# Fitting a minibinder to a cupin domain-containing protein

The site on this cupin domain-containing protein from Actinomycetes posed a mixed chemical problem: a largely nonpolar helical surface lay beside arginines and proline-containing loops. A binder had to cover the greasy part while accommodating the positive charge nearby. All structures and binding outcomes described here were computed, not measured.

Target sequence: MPGSVLRLSDSQSVEIRACTAEALELCSAWAPSGSPPPRHWHPRQSERFRVTGGELTVELDGARRVLTEGEEIDVPACTVHRMWNAGAVPATAAWTVRPPLRTTEMFRAVDAGLGPLRAVLLLARFRAEYRIGPVPRRRRTR

Starting binder: GLRVYLFKLSDDLVVVLFYDDDDDDFPLLVVFKYDGKKLKIYFFPGGYYYYYDRKKNEFYVYSKEEKKYYVFKFKR

Here is the predicted structure of the unmutated complex.
Amino acid sequence: MPGSVLRLSDSQSVEIRACTAEALELCSAWAPSGSPPPRHWHPRQSERFRVTGGELTVELDGARRVLTEGEEIDVPACTVHRMWNAGAVPATAAWTVRPPLRTTEMFRAVDAGLGPLRAVLLLARFRAEYRIGPVPRRRRTR
Amino acid sequence: GLRVYLFKLSDDLVVVLFYDDDDDDFPLLVVFKYDGKKLKIYFFPGGYYYYYDRKKNEFYVYSKEEKKYYVFKFKR
């Protein structure tokens, strides 16, 4: 449902802005003074972030950047990444996921509560959307 | 679809393997170990080997990403 605010972690929440067959559009917010979250990747989805407020630290294939308002970054499929707000003020970004797959369902499941056992079950359930660990060596885009 | 294999090696050690018939790149091995006070969970997403030594009651996992062996000892 568009307009829902979902908590993804203690420091990150998202609001669903739109979901079409081609794209899921979100507004993400990060609390200040955050620590790096675990690294992850998406087998079949690409992402684009545009910072709309504050500063966002992004790690993409091990390379770090700090993005400020107006700056954008693309995250291709099968690219290990993570993002957090190491700064002193809140950060926000427009976030697009292409294609959506079941990402909205995944965010709702995380928002409903996430303990260690449930995290294992969600990793298995949403393996088409979200992976941890290394990207397989077959074909990496870059 | 998803395949799940559960091996209860002891009251304090359970190993779960997840495979996807349609995605050879998705094996996930999870070890649940209770140390008498808390449950520890170890995740081994892809890139691993494992070996069960029945004589010693030991379960080994090699993580290719970390280049590290884990040894889980137990009693039956």
């Amino acid at each position: 449902m568009p307009g829902s605010v979902l908590r993804l972690s203690d420091s990150q929440s998202v609001e669903i802005r739109a979901c079409t067959a081609e794209a899921l559009e979100l507004c993400s917010a990060w609390a200040p003074s955050g620590s790096p979250p675990p690294r992850h990747w998406h087998p079949r989805q690409s992402e684009r972030f545009r910072v709309t407020g504050g500063e966002l630290t992004v790690e993409l294939d091990g390379a770090r950047r700090v993005l400020t308002e107006g700056e954008e970054i693309d995250v291709p499929a099968c690219t290990v990444h993570r993002m957090w707000n190491a700064g002193a003020v809140p950060a926000t970004a427009a976030w697009t996921v292409r294609p959506p797959l079941r990402t909205t369902e995944m965010f709702r499941a995380v928002d409903a509560g996430l303990g260690p056992l449930r995290a294992v079950l969600l990793l298995a359930r949403f393996r088409a959307e979200y992976r941890i660990g290394p990207v397989p060596r077959r074909r990496r885009t870059r | 679809g998803l395949r799940v294999y559960l091996f209860k090696l002891s009251d304090d050690l359970v190993v779960v393997l997840f495979y996807d018939d349609d995605d050879d790149d998705f094996p996930l091995l999870v070890v649940f170990k209770y140390d008498g006070k808390k449950l520890k969970i170890y995740f081994f997403p892809g890139g691993y080997y494992y070996y069960y030594d029945r004589k010693k009651n030991e379960f080994y996992v090699y993580s290719k990403e970390e280049k590290k062996y884990y040894v889980f000892k137990f009693k039956r």

The binder had 76 residues, so every residue numbered above 100 belongs to the target. Each round altered the best design so far, the incumbent, and substitutions were carried forward only where stated.

## The strands facing the helix

Round 1 made Leu9Ile/Phe18Val. Leu9 had no stable target contact, while Phe18 rested on the target's Val120 and Ala124. The change was predicted to help binding, and both substitutions were kept. Ile9 stayed off the interface, Val18 retained Ala124, and Phe32 gained Pro116. A smaller side chain may have let the strands settle against the helix, though neither substitution was tested alone.

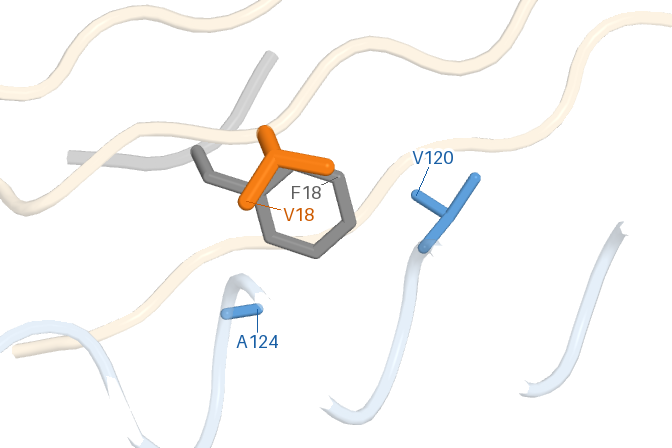
Phe18Val beside Val120 and Ala124, with the old side chain gray, the new one orange and target residues blue. The close-ups each come from a single predicted structure, whose polar contacts are dashed; the description keeps to bonds found in a majority of the models.

Round 2 made Leu39Tyr/Glu65Ala, where Leu39 grazed Pro116 and Glu65 lay against Pro134. With these made, predicted binding was comparable, and the incumbent stayed. Tyr39 found no lasting partner. Ala65 still touched Pro134, suggesting that this contact needed no carboxylate.

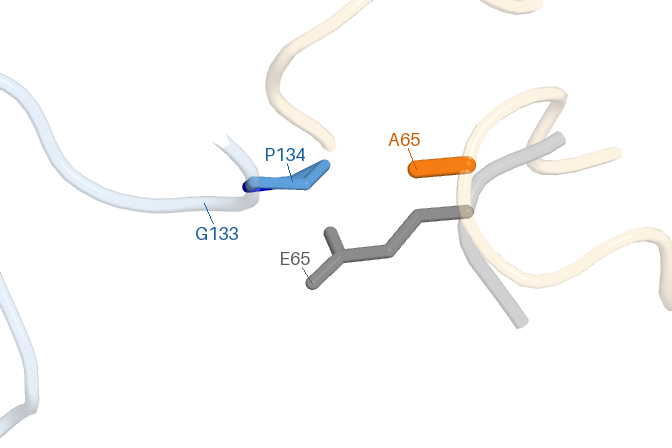
Glu65Ala near the target's Gly133 and Pro134.

Round 3 made Leu2Phe/Leu28Asn/Ile41Gln. Leu2 had contacted Ala124 and Arg127, Leu28 touched Leu123, and Ile41 touched Pro116. The variant was expected to underperform the incumbent badly, and no reliable pose emerged. Polar amides probably suited the nonpolar helix poorly, but Phe2 could also have contributed.

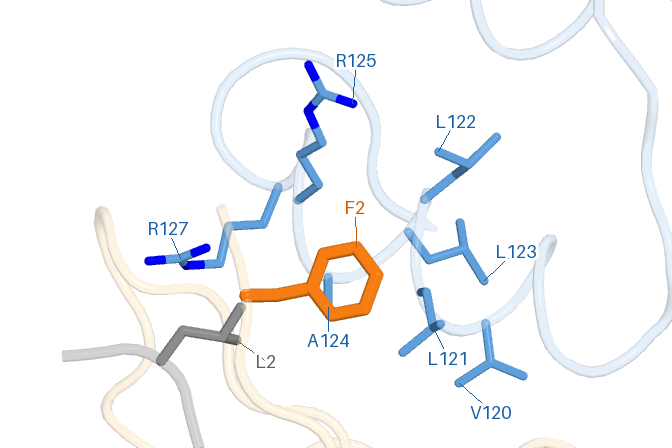
Leu2Phe laid onto the earlier design's pose, with the target stretch from Val120 to Arg125 and Arg127.

Round 4 made Val30Ala/Phe32Ile/Leu39Val. Val30 sat on Val120, Phe32 spanned Pro116, Leu117 and Val120, and Leu39 only brushed Pro116. In the model, the binder appeared better at binding, and all three were carried forward. Ala30 kept Val120, Ile32 kept Pro116 and Leu117, Val39 met Pro116 properly, and Val16 gained Val120. Together, the smaller nonpolar side chains plausibly allowed a snugger fit.

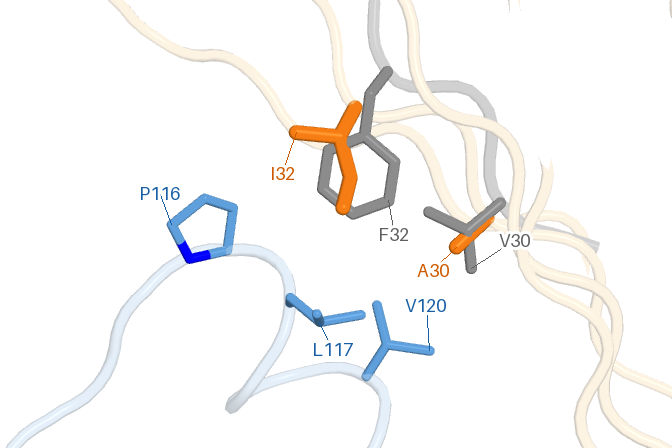
Phe32Ile and Val30Ala facing Pro116, Leu117 and Val120.

## Where the helix meets the loop

Round 5 made Phe26Leu/Phe43Tyr. Phe26 lay across Ala124, Arg127 and Arg131, and Phe43 against Leu123 and Ile132. In simulations, the variant bound about as favorably as the incumbent, which remained. Leu26 only grazed Arg127, and Leu2 and Asp20 lost their packing there. Tyr43 added Val120, as did Ile32, and Asp23 formed a salt bridge with Arg127, so gains may have offset losses.

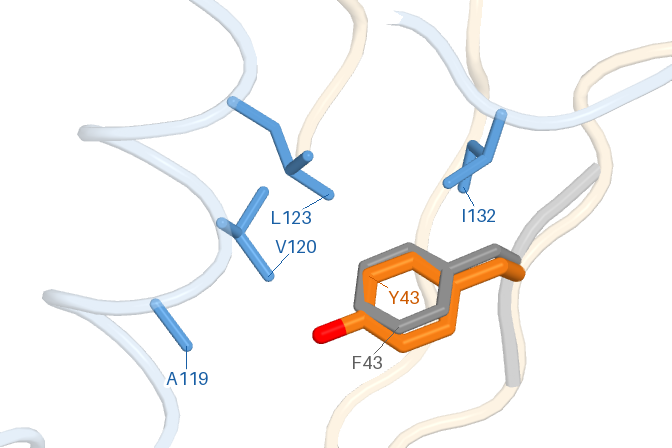
Phe43Tyr among Ala119, Val120, Leu123 and Ile132.

Round 6 made Phe26Tyr/Leu28Asp, altering the ring on Ala124, Arg127 and Arg131 and the leucine on Leu123. Computed binding was much weaker. The pose shifted, Tyr26 had no stable contact, and Leu2 left Ala124 and Arg127. Asp28 paired with Arg127, but a salt bridge apparently could not replace the lost nonpolar packing.

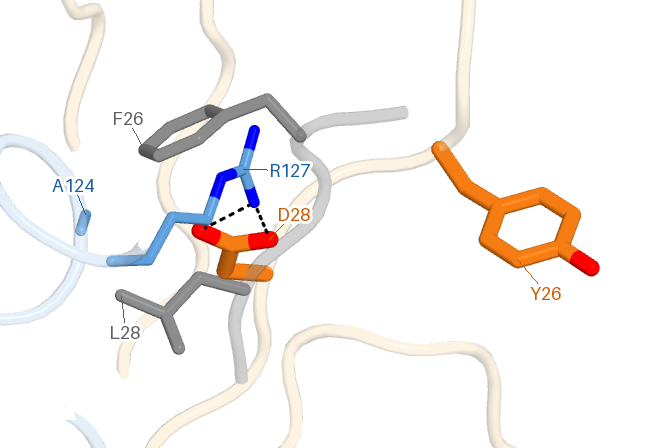
Phe26Tyr and Leu28Asp near Ala124 and Arg127, with the old binder laid onto the new pose.

Round 7 made Asp23Glu/Ile32Tyr. Asp23 formed salt bridges with Arg131 and Arg139, and Ile32 covered Pro116 and Leu117. The change was predicted to hurt binding severely, leaving no trustworthy pose. Since glutamate preserved the charge, tyrosine's size and hydroxyl seemed the likelier problem, although the earlier Phe32 had been accommodated.

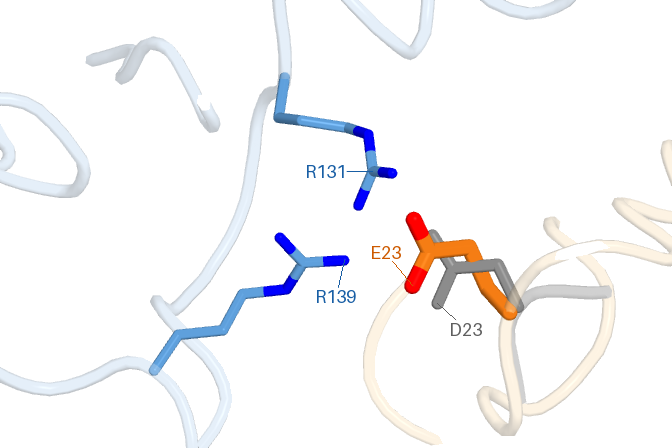
Asp23Glu laid onto the earlier design's pose, beside Arg131 and Arg139.

Round 8 made Leu2Ile/Phe26Tyr/Glu65Lys. Leu2 and Phe26 shared Ala124 and Arg127, Phe26 also reached Arg131, and Glu65 touched Pro134. With these included, binding was likely to be far poorer. Ile2 held its contacts, but Tyr26 moved to Pro134 and Pro136, and Lys65 lost contact. The hydroxyl may have disfavored the ring's original seat, and lysine added positive charge against an arginine-rich target.

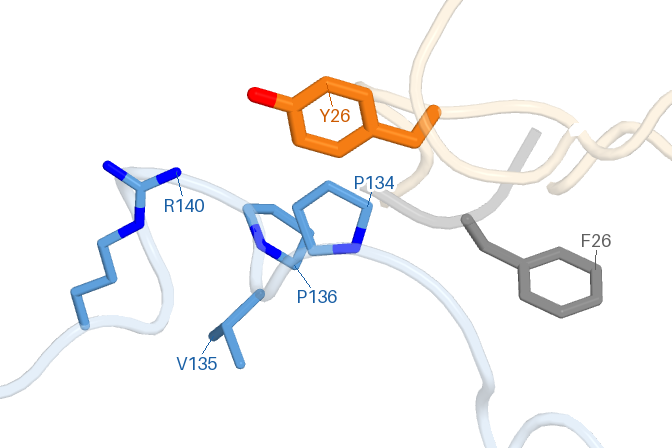
Phe26Tyr with Pro134, Val135, Pro136 and Arg140, the old binder laid onto the new pose.

Round 9 made Val18Asn/Phe43Leu, where Val18 touched Ala124 and Phe43 touched Leu123 and Ile132. The variant was expected to fall far behind the incumbent, and its placement was uncertain. Burying an amide against alanine could have been costly, as could losing the broad ring.

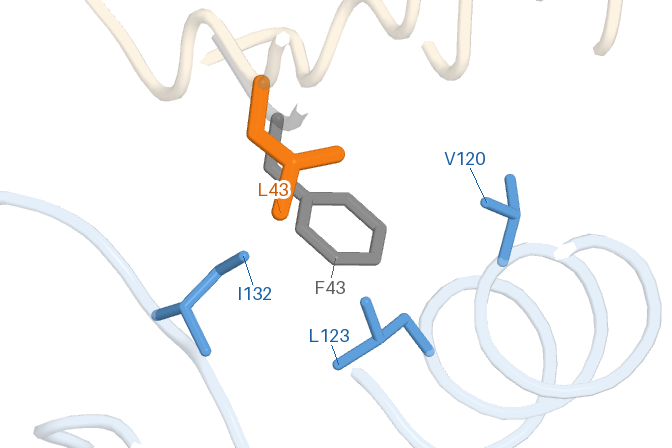
Phe43Leu near Val120, Leu123 and Ile132.

## The edges of the contact surface

Round 10 made Asp25Gln/Val39Trp/Phe43Val. Asp25 touched Pro136 and paired with Arg138, Val39 met Pro116, and Phe43 met Leu123 and Ile132. In the model, these left the binder worse at binding. Gln25 kept Pro136 without the salt bridge, Trp39 only skimmed Pro116, and Val43 retained its partners. Lost charge pairing and a poorer fit at Pro116 were both plausible causes.

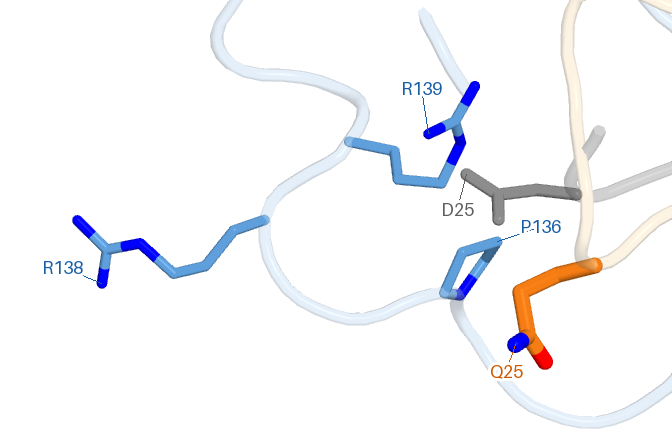
Asp25Gln beside Pro136, Arg138 and Arg139.

Round 11 made Leu2Phe/Phe26Tyr/Val39Tyr. Leu2 and Phe26 flanked Ala124 and Arg127, and Val39 rested on Pro116. In simulations, the variant bound far less favorably. Phe2 traded Arg127 for Arg125, Tyr26 disengaged, Tyr39 hardly reached Pro116, and Glu65 lost Pro134. Tyr26 had now accompanied a large predicted loss in three combinations, making it a strong suspect.

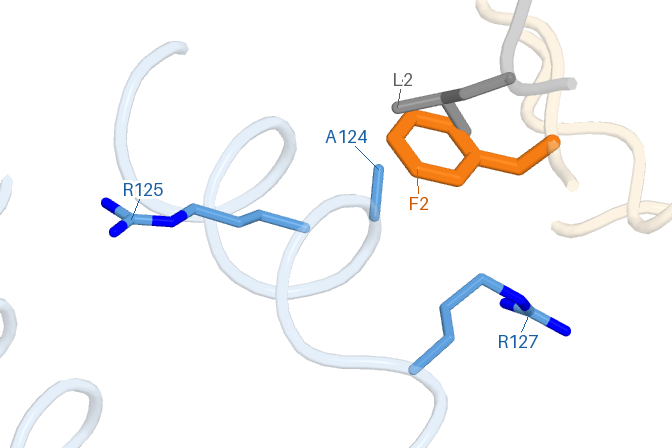
Leu2Phe near Ala124, Arg125 and Arg127.

Round 12 made Leu6Phe/Ile41Asn/Glu65Ala, at residues touching Leu117, Pro116 and Pro134, respectively. The calculation gave weaker binding. All three contacts survived, and Asn41 added a hydrogen bond to the Pro116 backbone. That bond may not have repaid the cost of stripping water from the amide, though Phe6 could have shared the blame.

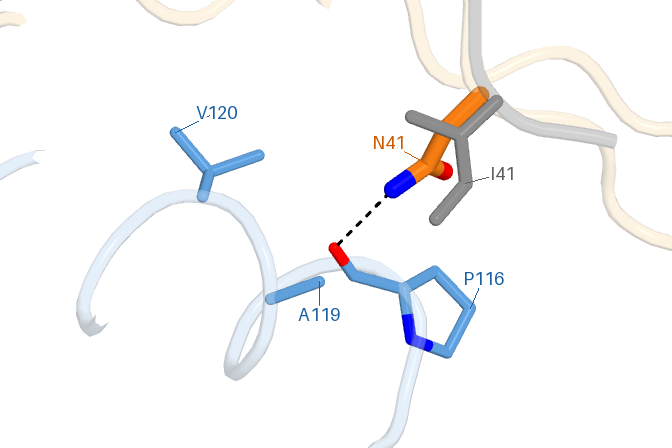
Ile41Asn beside Pro116, Ala119 and Val120.

Round 13 made Leu6Phe/Asp20Ser/Glu65Thr. Leu6 touched Leu117, Asp20 lay against Arg127 in a salt bridge, and Glu65 touched Pro134. The change was predicted to hurt binding greatly. Phe6 and Thr65 kept their partners, while Ser20 hydrogen-bonded to Arg127. A neutral hydroxyl was perhaps a poor replacement for the carboxylate, even though Asp22 took up a salt bridge with that arginine.

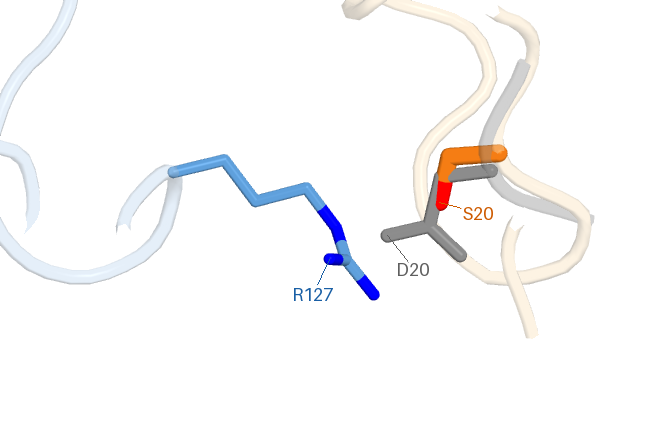
Asp20Ser facing the target's Arg127.

## The arginines and the proline patches

Round 14 made Phe26Arg/Tyr34His. Phe26 covered Ala124, Arg127 and Arg131, whereas Tyr34 just brushed Pro116. With this pair, predicted binding was much poorer. Neither new residue held a contact. Arg26 probably both forfeited the ring's packing and was repelled by the target's arginines.

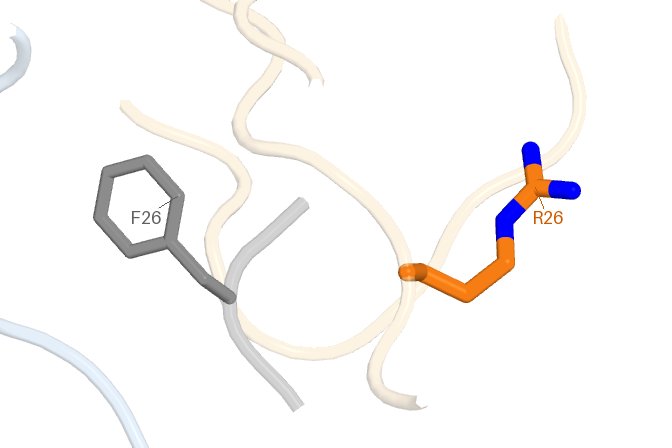
Phe26Arg, with the old binder laid onto the new pose and no target residue close enough to draw.

Round 15 made Asp20Glu/Phe26Glu/Pro45Trp. Asp20 paired with Arg127, Phe26 lay on that arginine, Ala124 and Arg131, and Pro45 sat against Ile132 and Gly133. The variant was expected to trail the incumbent by a wide margin, with no dependable pose. Glutamate lacked a flat nonpolar face, and tryptophan may have crowded the loop.

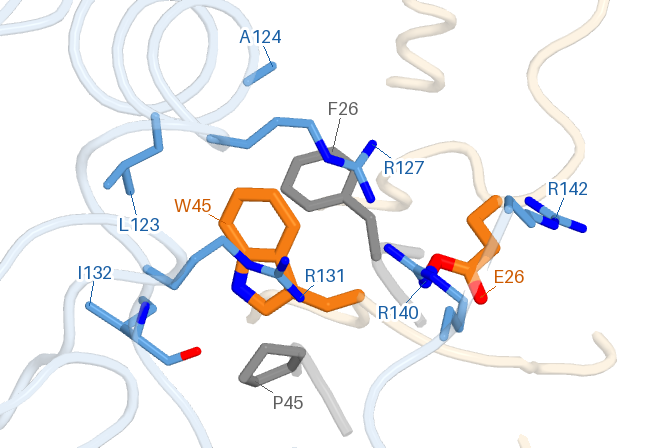
Pro45Trp and Phe26Glu with target residues including Leu123, Ala124, Arg127, Arg131 and Ile132.

Round 16 made Leu2Ile/Val16Leu/Asp25Glu. Leu2 touched Ala124 and Arg127, Val16 touched Val120, and Asp25 engaged Pro136 and Arg138. In the model, the binder appeared far worse at binding. Ile2 lost Ala124, Leu16 added Leu117, and Glu25 left its partners for a salt bridge with Arg137. These modest rearrangements did not readily explain so large a drop.

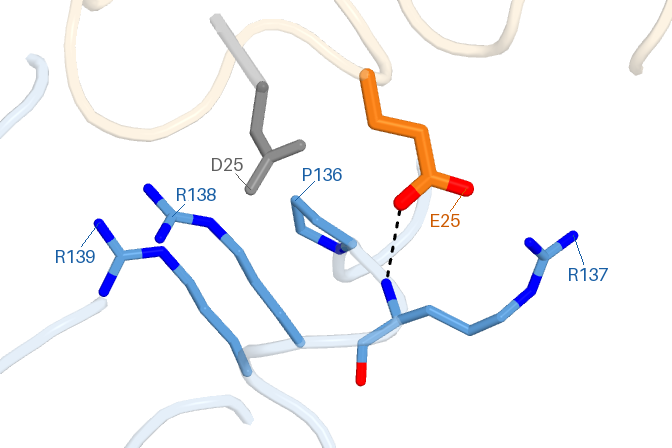
Asp25Glu beside Pro136, Arg137, Arg138 and Arg139.

Round 17 made Asp20Gly/Phe26Glu/Val39Phe, changing two partners of Arg127 and one of Pro116. In simulations, the variant bound much less favorably. Gly20 and Phe39 made only glancing contact, Glu26 made no stable one, and the Asp23–Arg131, Leu28–Leu123 and Glu65–Pro134 contacts disappeared. Negative charge at position 26 apparently could not stand in for packing.

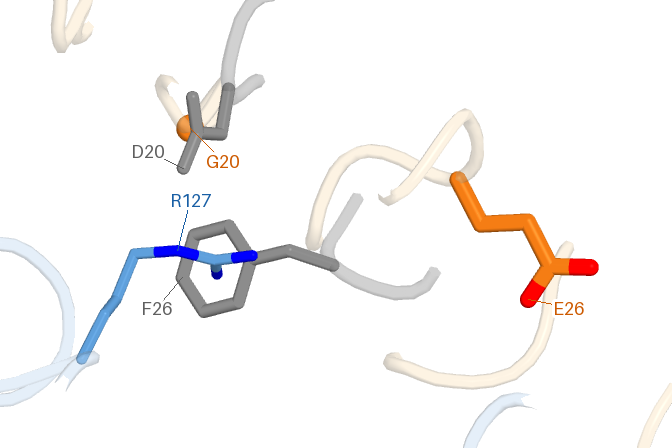
Phe26Glu and Asp20Gly near Arg127, with the old binder laid onto the new pose.

Round 18 made Pro27Asp/Val39Ala/Val71Ile. Of the old residues, only Val39 had a stable target contact, with Pro116. Computed binding was tighter, and all three were kept. Ala39 still touched Pro116, while Ile41 and Phe43 gained Val120. A smaller residue may have permitted a closer approach, but those gains had also appeared in losing variants. Asp27 and Ile71 stayed off the interface, and indirect effects from them remained possible.

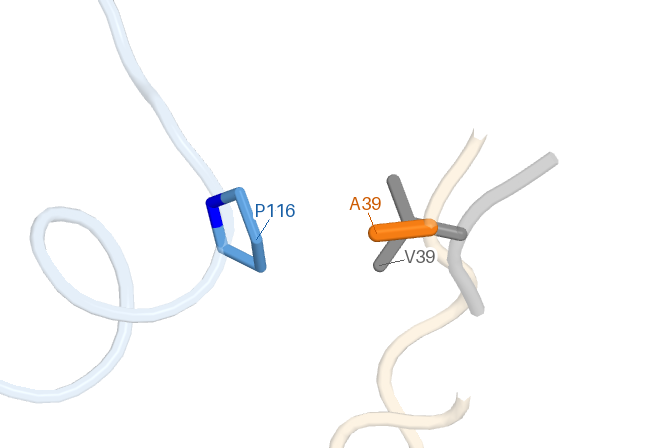
Val39Ala against the target's Pro116.

## The whole interface

The round 18 design was the best overall, with a confidently modelled interface and far better predicted binding than the start. It carried Leu9Ile/Phe18Val/Pro27Asp/Val30Ala/Phe32Ile/Leu39Ala/Val71Ile.

Final binder: GLRVYLFKISDDLVVVLVYDDDDDDFDLLAVIKYDGKKAKIYFFPGGYYYYYDRKKNEFYVYSKEEKKYYIFKFKR

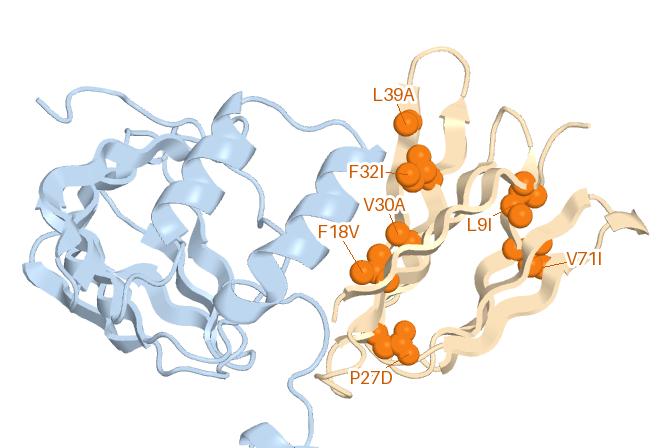
The final complex, with the target pale blue, the binder pale orange and side chains that differ from the start as orange spheres.

Because substitutions always came in groups, preferences at single positions remained inferences. Against the target's Pro116, Leu117, Val120 and Ala124, the predictions favored compact nonpolar binder residues: Val16, Val18, Ala30, Ile32 and Ala39, supported by Leu2, Leu6 and Ile41. Leu28 and an aromatic ring at position 43 covered Leu123, while Pro45 and Glu65 met the loop from Ile132 to Pro134.

Near the arginines, the predictions favored a nonpolar residue at position 26, where phenylalanine packed most fully and leucine was tolerated alongside Tyr43. Around it, Asp20 paired with Arg127, and Asp23 and Asp25 served Arg131, Arg138 and Arg139 between them. The changes to avoid were tyrosine or charge at position 26, polar side chains at 18, 28 and 41, and replacement of those aspartates, even by glutamate. Large rings at position 39 never accompanied a predicted gain.